Biochemist: What does the starting design look like on its target, UniProt P40896?

The target is: MLMPKSVALLRIRYTLEAALARGFTTVRDCGGAEGFLKAEIRQGSLNGPRLITCGHAISQTGGHGDLRSGALPASAFDSCSCHFGQVGVVADGVPECYKAAREEFRRGADFIKIMGGGGVASPTDKISNKQFCDDEIKALVDVANSYHTYVTAHAYTAEAIQNCIKLGVKGIEHGNLLDERTAELMAELGCYLTPTLVTYKVMGSDQFSAFLGPENSRKNTEVLYKGIDAMKIAQKKKVKICFGSDLLGPLYGYQTQEFRIRGKVQTTQEILLSATVTPAEMNGLGDKLGQIKPGFIADLLMMKSNPLDDITILDEPESNILFVMKEGRIY

The 80-residue minibinder is: GSKVRIEIYILVGTSPELAEKLKEALKELAKELGAKLEVEIRVENGIIKLEVKIDSPEAEKLAEEILMLLFELIYELMEE

The predicted pose of the binder on its target:
Amino acid sequence: MLMPKSVALLRIRYTLEAALARGFTTVRDCGGAEGFLKAEIRQGSLNGPRLITCGHAISQTGGHGDLRSGALPASAFDSCSCHFGQVGVVADGVPECYKAAREEFRRGADFIKIMGGGGVASPTDKISNKQFCDDEIKALVDVANSYHTYVTAHAYTAEAIQNCIKLGVKGIEHGNLLDERTAELMAELGCYLTPTLVTYKVMGSDQFSAFLGPENSRKNTEVLYKGIDAMKIAQKKKVKICFGSDLLGPLYGYQTQEFRIRGKVQTTQEILLSATVTPAEMNGLGDKLGQIKPGFIADLLMMKSNPLDDITILDEPESNILFVMKEGRIY
Amino acid sequence: GSKVRIEIYILVGTSPELAEKLKEALKELAKELGAKLEVEIRVENGIIKLEVKIDSPEAEKLAEEILMLLFELIYELMEE
């Protein structure tokens, strides 16, 4: 959905403050949180989690991050500064991909997010689409490598995932339709998977399913049913799995339900590691974050009950979190 | 309540070094409070299990104070 940039920025502030209260002391944002927000949180001007940001997700024309109506002329959006909403930017061709990735790093991004395949909610693509040519993906990876960081990609299908990771993409967001061969390849290449099952459950519920429209509702249904199976496959093949929710706007309050959904397919220890150790390693912070050890940054939760006995207490943070500590400060 | 039992689990990425420091800090706290504290610590699979038994006329109040002191102590030990 399209919204003014100023409204989107204010919503991000409230979303980040609420996430900290729910126990998320570090958040990786895959579109919309610009790098300047990190400075505001570090200075104490804004209460929120530590941010790891990509700025804007990078999309081809007509791709998942391109939220323009198909009725708008292409010339209205040819400028390098053309943005519809805070989530994405459009780049076509190798030179534009270089520039788009470099611009995000200039603005403070920690990593690059790309749309490597089609989506559920976007107006002009299909889940089966491959997005970007190989040279474009390699250009984005080359820029990220020159900044000593990584590219992560939105992708659902086995074909889109394999294309991205063979070209050096390190992470896959969602991955609902991956197969065993793809999971084997991800594990062999040391790639990370961030499933986000809660967003499809929420959007498929009676309360919200009419919101999608017929084509997007069918897309959502396809990914909902396959996502649980894909996570089982990834777990069996020992893919490195991170925790994510992919919730937008007013739905952000449902983010902790991902813990409950994962409880059906992962052990409680696997879920805890997916939200702590594994994402810290993915982001080059495995020696500073995600563990309770001397020399690590003091991000701690004090809980009323042991989540190893019942993971669902993490889906009830208001009732179960006694204290949230980030960098030694209690919130 | 004159007797209280607390089970504390530290779940992610713990170390034997942290466990030993916690054990020593709790022994000193017991001396300062003059209460009967029995403390057991186990480290298994990266999890510290800490069991504290408090025998005192104010056992429930002491339990709350111990939880806050442990939280602050863990912070201090991580910053070393």
């Amino acid at each position: 959905m399209l919204m003014p940039k100023s409204v989107a920025l204010l919503r991000i502030r409230y979303t980040l403050e609420a996430a900290l209260a729910r126990g998320f002391t570090t958040v990786r944002d895959c579109g919309g949180a610009e790098g300047f927000l990190k400075a505001e949180i570090r200075q104490g001007s804004l209460n929120g989690p530590r941010l790891i940001t990509c700025g804007h997700a990078i999309s081809q024309t007509g791709g998942h991050g391109d939220l323009r109506s198909g009725a708008l002329p292409a010339s209205a959006f040819d400028s390098c500064s053309c943005h519809f909403g805070q989530v994405g930017v459009v780049a076509d061709g190798v030179p534009e991909c270089y520039k788009a990735a470099r611009e995000e790093f200039r603005r403070g991004a920690d990593f690059i997010k790309i749309m490597g395949g089609g989506g559920v909610a976007s107006p002009t693509d299909k889940i089966s689409n491959k997005q970007f040519c190989d040279d474009e993906i390699k250009a984005l990876v080359d820029v990220a490598n020159s900044y000593h960081t990584y590219v992560t990609a939105h992708a659902y299908t086995a074909e889109a995932i394999q294309n991205c990771i063979k070209l050096g993409v390190k992470g896959i967001e969602h991955g609902n339709l991956l197969d065993e061969r793809t999971a084997e390849l991800m594990a062999e290449l040391g790639c990370y998977l961030t499933p986000t099952l809660v967003t499809y459950k929420v959007m498929g519920s009676d309360q919200f399913s009419a919101f999608l429209g017929p084509e997007n509702s069918r897309k959502n249904t396809e990914v909902l049913y396959k996502g649980i199976d894909a996570m089982k496959i990834a777990q069996k093949k020992k893919v490195k799995i991170c925790f994510g929710s992919d919730l937008l706007g007013p739905l952000y309050g449902y983010q902790t339900q991902e813990f409950r959904i994962r409880g059906k397919v992962q052990t409680t220890q696997e879920i805890l590691l997916s939200a702590t150790v594994t994402p810290a390693e993915m982001n080059g912070l495995g020696d500073k974050l995600g563990q309770i050890k001397p020399g690590f940054i003091a991000d701690l939760l004090m809980m009323k009950s042991n989540p190893l006995d019942d993971i669902t207490i993490l889906d009830e943070p208001e009732s179960n979190i006694l204290f949230v500590m980030k960098e030694g400060r209690i919130y | 309540g004159s007797k209280v039992r607390i089970e504390i689990y530290i779940l992610v990425g713990t170390s034997p070094e942290l466990a030993e420091k916690l054990k020593e800090a709790l022994k000193e706290l017991a001396k300062e409070l003059g209460a009967k504290l029995e403390v057991e610590i186990r480290v298994e699979n990266g999890i510290i299990k800490l069991e504290v038994k408090i025998d005192s006329p104010e056992a429930e109040k002491l339990a709350e104070e111990i939880l806050m002191l442990l939280f602050e102590l863990i912070y201090e030990l991580m910053e070393e």

Structural biologist: It rests on a largely hydrophobic patch. From its second helix, M68, F71, I74, Y75 and M78 cover a surface that includes target L300, M302, F323 and M325. Its first strand places Y9 and L11 along target N306 to L308, while binder I10, V12 and L18 gather around target I292. All structures here are predicted, and each effect comes from comparing modelled interfaces, not from measurement.

Biochemist: What happens with V12->P, T14->V, L33->F and K53->R in the binder?

Structural biologist: The predicted effect is negative, so the start remains the incumbent, our best design so far. There, V12 makes a backbone hydrogen bond with target I292, T14 grazes the same loop, and L33 and K53 have no stable partner. The mutant cannot be placed reliably, and no single mutation can be blamed.

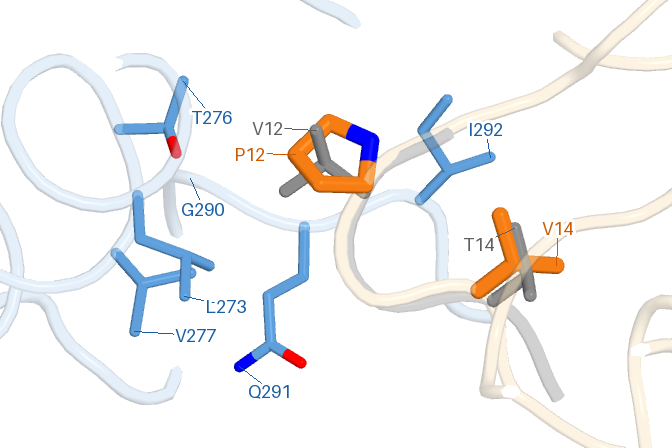
V12->P and T14->V near target T276, Q291 and I292, with old side chains gray, new ones orange and target residues blue. These views use one predicted model apiece and draw its polar contacts as dashes; the text counts only contacts that most of the models share.

Biochemist: And K21->R, in the first helix?

Structural biologist: It comes out about level in silico and is not kept. Neither basic side chain holds on to the target. Elsewhere, binder N45 and I47 reach target Q269 and L308, while binder M68 leaves target F323.

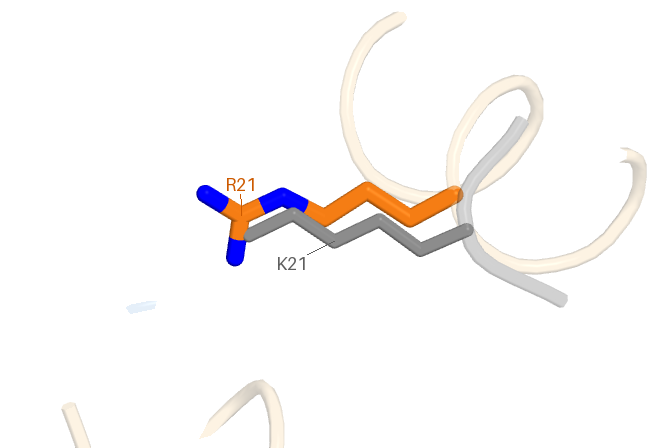
K21->R, with no target residue close enough to draw.

Biochemist: How about L11->F, T14->V and A63->M?

Structural biologist: This mutant underperforms badly in silico. In the incumbent, L11 lies against target P307 and L308, T14 is peripheral, and A63 makes no lasting contact. No dependable binding arrangement emerges for the mutant, so contacts cannot explain the drop.

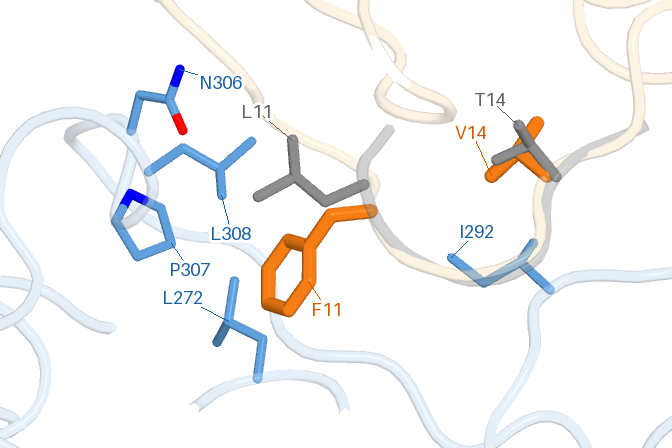
L11->F and T14->V beside target L272, I292, P307 and L308.

Biochemist: What does E7->T do in the first strand?

Structural biologist: The predicted effect is neutral, so E7 stays. Neither residue engages the target, and a new contact between binder I47 and target L308 brings no clear benefit.

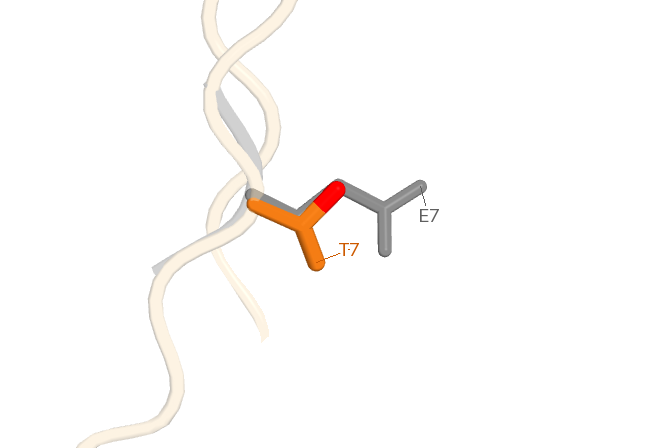
E7->T, with no target residue within drawing range.

Biochemist: Suppose we combine L11->F, V12->P, K21->R and M68->R?

Structural biologist: That outperforms the start in silico and becomes the incumbent. F11 retains target L308 and reaches Q269, L272 and L273. P12 preserves the backbone bond to target I292 and adds contacts with V277 and Q291. R21 has no steady partner, and R68 gives up methionine's contact with target F323. The aromatic ring and a stiffer loop may both help, but this mutant cannot separate them.

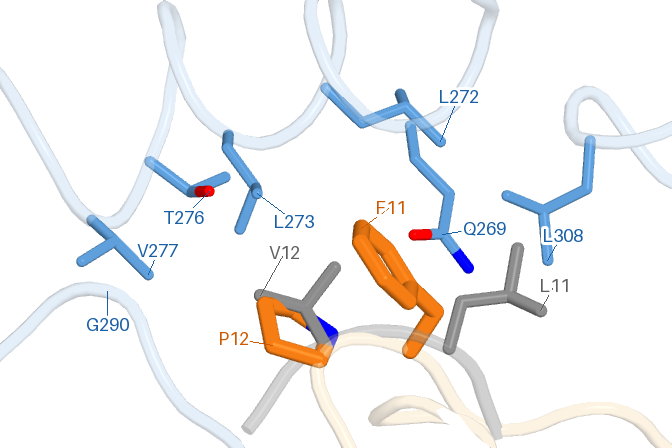
V12->P and L11->F among target Q269, L272, L273, V277 and L308.

Biochemist: What if F11->L is then made alone?

Structural biologist: The predicted effect is negative, so F11 stays. Leucine holds target L308 but loses Q269, L272 and L273, and binder T14 and N45 lose hydrogen bonds to the target. In this setting, the larger ring probably spans a gap that leucine cannot.

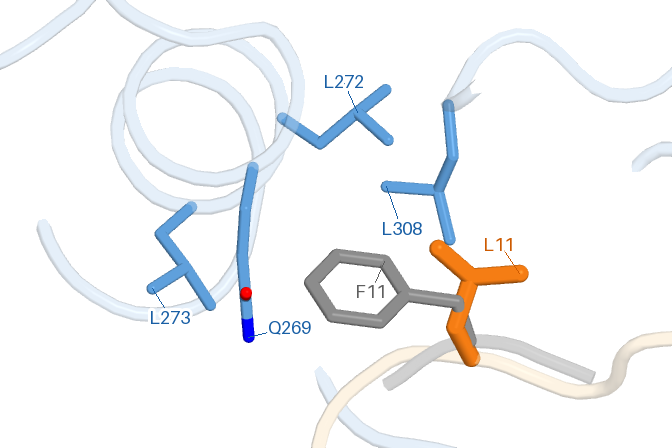
F11->L beside target Q269, L272, L273 and L308.

Biochemist: How do P12->W, G13->A and L18->S fare?

Structural biologist: They underperform by a wide margin in silico. In the incumbent, P12, G13 and L18 all meet the target loop around I292; the mutant has no trustworthy placement. Added bulk, lost glycine flexibility or a polar serine replacing leucine could each disturb that fit.

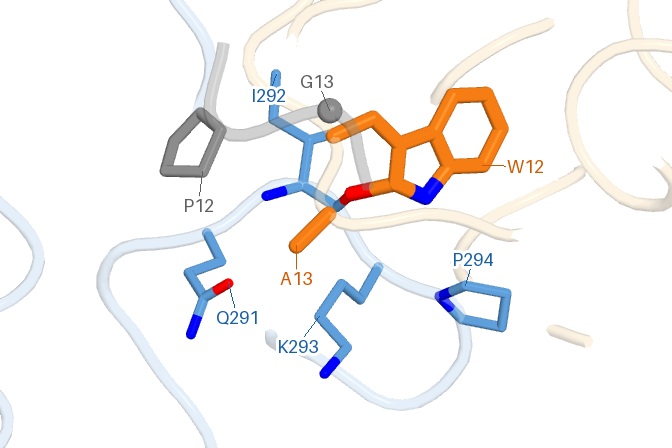
P12->W and G13->A near target Q291 to P294, with the old binder overlaid on the new pose.

Biochemist: And L33->F with E44->R?

Structural biologist: There is little predicted change, and neither is kept. Both positions lack stable target contacts before and after. Binder L67 gains target M302, while the hydrogen bonds from binder T14 and N45 disappear.

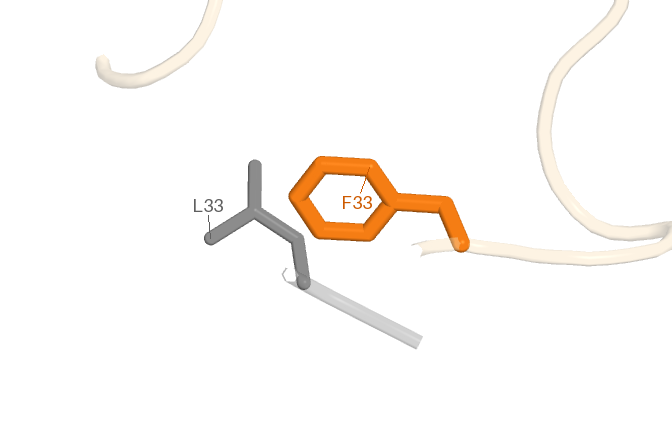
L33->F, with the old binder overlaid on the new pose and no target residue near enough to draw.

Biochemist: What about R5->E and L69->E?

Structural biologist: The predicted effect is strongly positive, giving a new incumbent. Neither site, in the first strand and second helix respectively, contacts the target steadily in either form, so the effect looks indirect. Binder Y9 now forms a backbone hydrogen bond with target M303 and touches K304, and binder I8 meets target M302. That suggests better strand pairing, although F11 lets go of target Q269, L273 and L308.

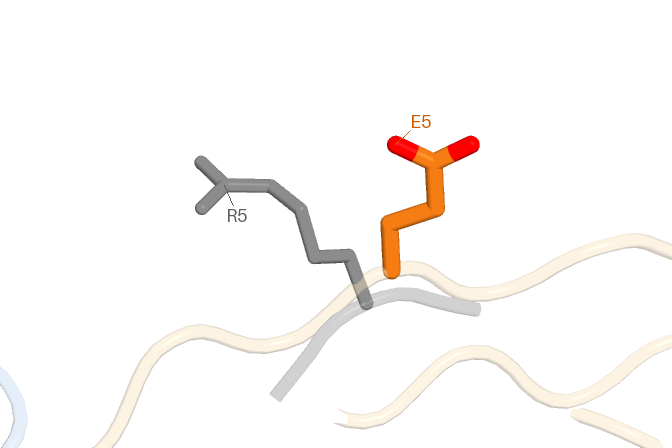
R5->E, with the old binder superposed on the new pose and no target residue in drawing range.

Biochemist: What does E69->L do by itself?

Structural biologist: Its predicted effect is strongly negative, so E69 stays. Neither residue has a steady target partner, yet the binder shifts, the new I8 and Y9 contacts vanish, and F11 regains its earlier partners. So glutamate here matters, at least alongside E5. Perhaps its charge disfavors the other arrangement, but direct contacts do not say why.

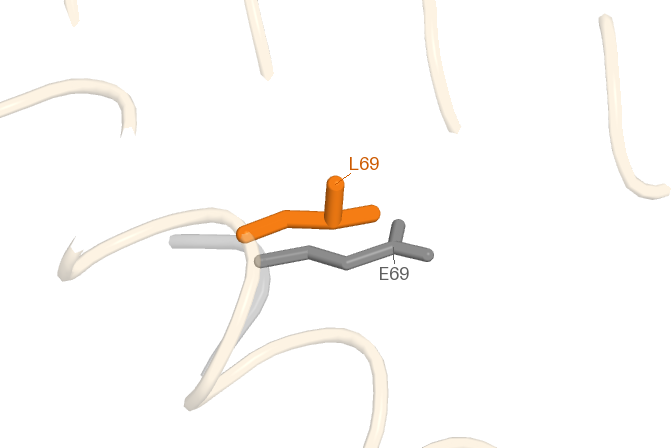
E69->L, with the old binder laid over the new pose and no target residue close enough to show.

Biochemist: How does the mutant with S2->D, T14->V and L50->F compare?

Structural biologist: It roughly ties in silico, and the incumbent stands. V14 still leans on target I292 but lacks threonine's hydrogen bond to that backbone. Binder positions 2 and 50 remain unengaged, while binder I10, P12 and E64 lose target M302, L300 and F323, respectively.

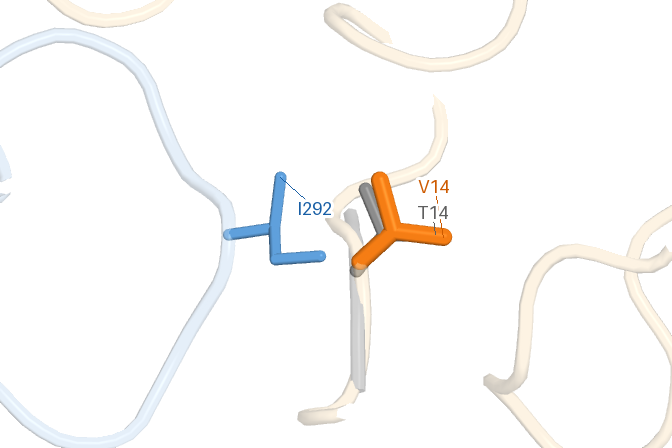
T14->V beside target I292.

Biochemist: And Y9->M, R21->F and M78->W?

Structural biologist: The predicted effect is large and negative. In the incumbent, Y9 lies along target M303 to N306, R21 brushes target P294, and M78 nestles among target I292, F296, A298 and L300. Tryptophan may be too bulky for that niche, but with the mutant's placement uncertain and the mutations combined, the cause is unresolved.

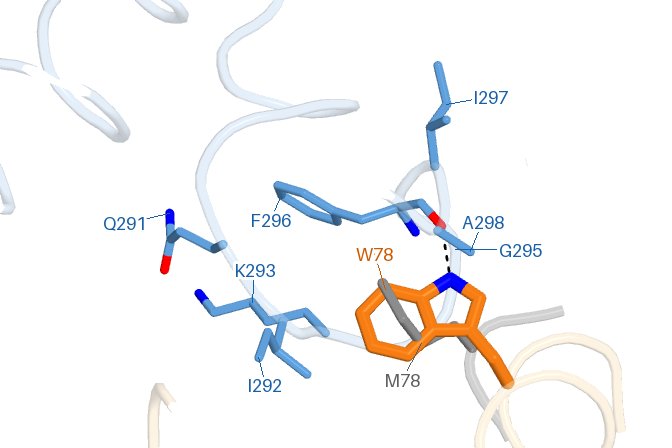
M78->W near target I292, G295, F296 and A298.

Biochemist: What of K53->R alone, in the third strand?

Structural biologist: It is essentially neutral in silico and is left out. The charge is conserved and neither side chain settles on the target, though binder N45 picks up target L308.

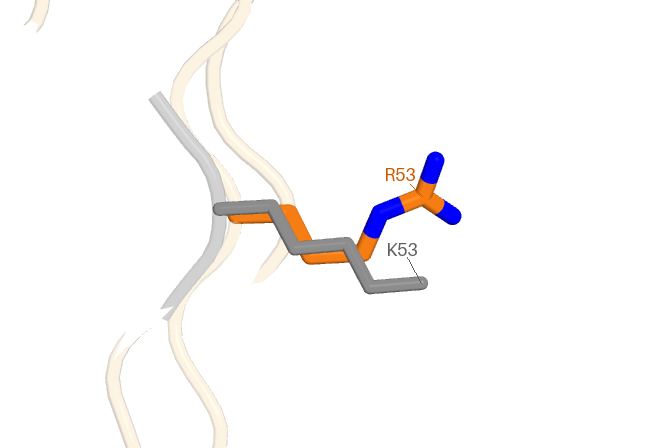
K53->R, with no target residue near enough to show.

Biochemist: And T14->V alone?

Structural biologist: It outperforms the incumbent in silico and is kept. Valine sacrifices the hydrogen bond to target I292 but stays against that residue. Binder E17 and R21 now rest on target P294, and binder I47 on target N306. Swapping a hydroxyl for a methyl may let the loop and first helix settle better. The benefit seems to depend on context, since none appears alongside S2->D and L50->F.

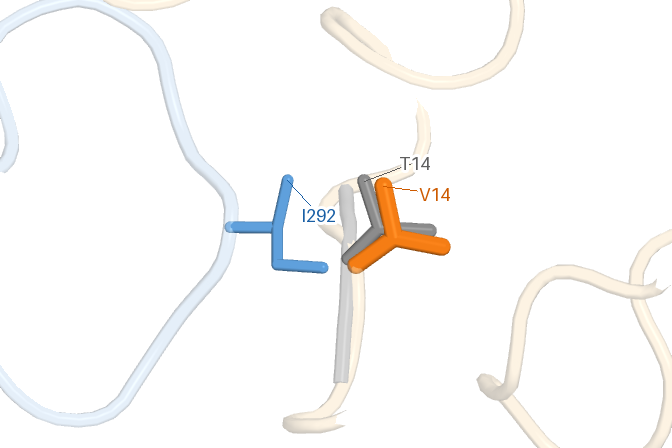
T14->V next to target I292.

Biochemist: Which design is best overall?

Structural biologist: That mutant, which far outperforms the start in silico and has a confidently predicted interface. It carries R5->E, L11->F, V12->P, T14->V, K21->R, M68->R and L69->E.

Its sequence is: GSKVEIEIYIFPGVSPELAERLKEALKELAKELGAKLEVEIRVENGIIKLEVKIDSPEAEKLAEEILRELFELIYELMEE

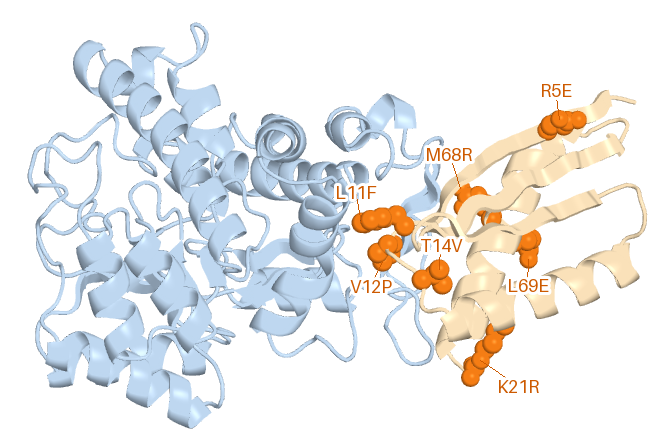
The whole final complex, with the target pale blue, the binder pale orange and side chains that differ from the start as orange spheres.

Biochemist: So what does this target want from a binder?

Structural biologist: The predictions favor backbone pairing surrounded by hydrophobic side chains. Binder Y9 and F11 pair with target M303 and L301, with the F11 ring against target L272 and T276. A compact binder loop with P12, G13 and nonpolar V14, backed by L18, hugs target I292. The binder's aromatic F71 and Y75, aliphatic I74 and flexible M78 cover the patch around target A298, L300 and M325, though none is tested alone.

Single mutations support phenylalanine at binder position 11, valine at 14 and, away from the interface, glutamate at 69. The predictions argue against leucine at 11 or 69 and, less specifically, against combinations that crowd the loop while making position 18 polar, or that replace Y9 while enlarging M78.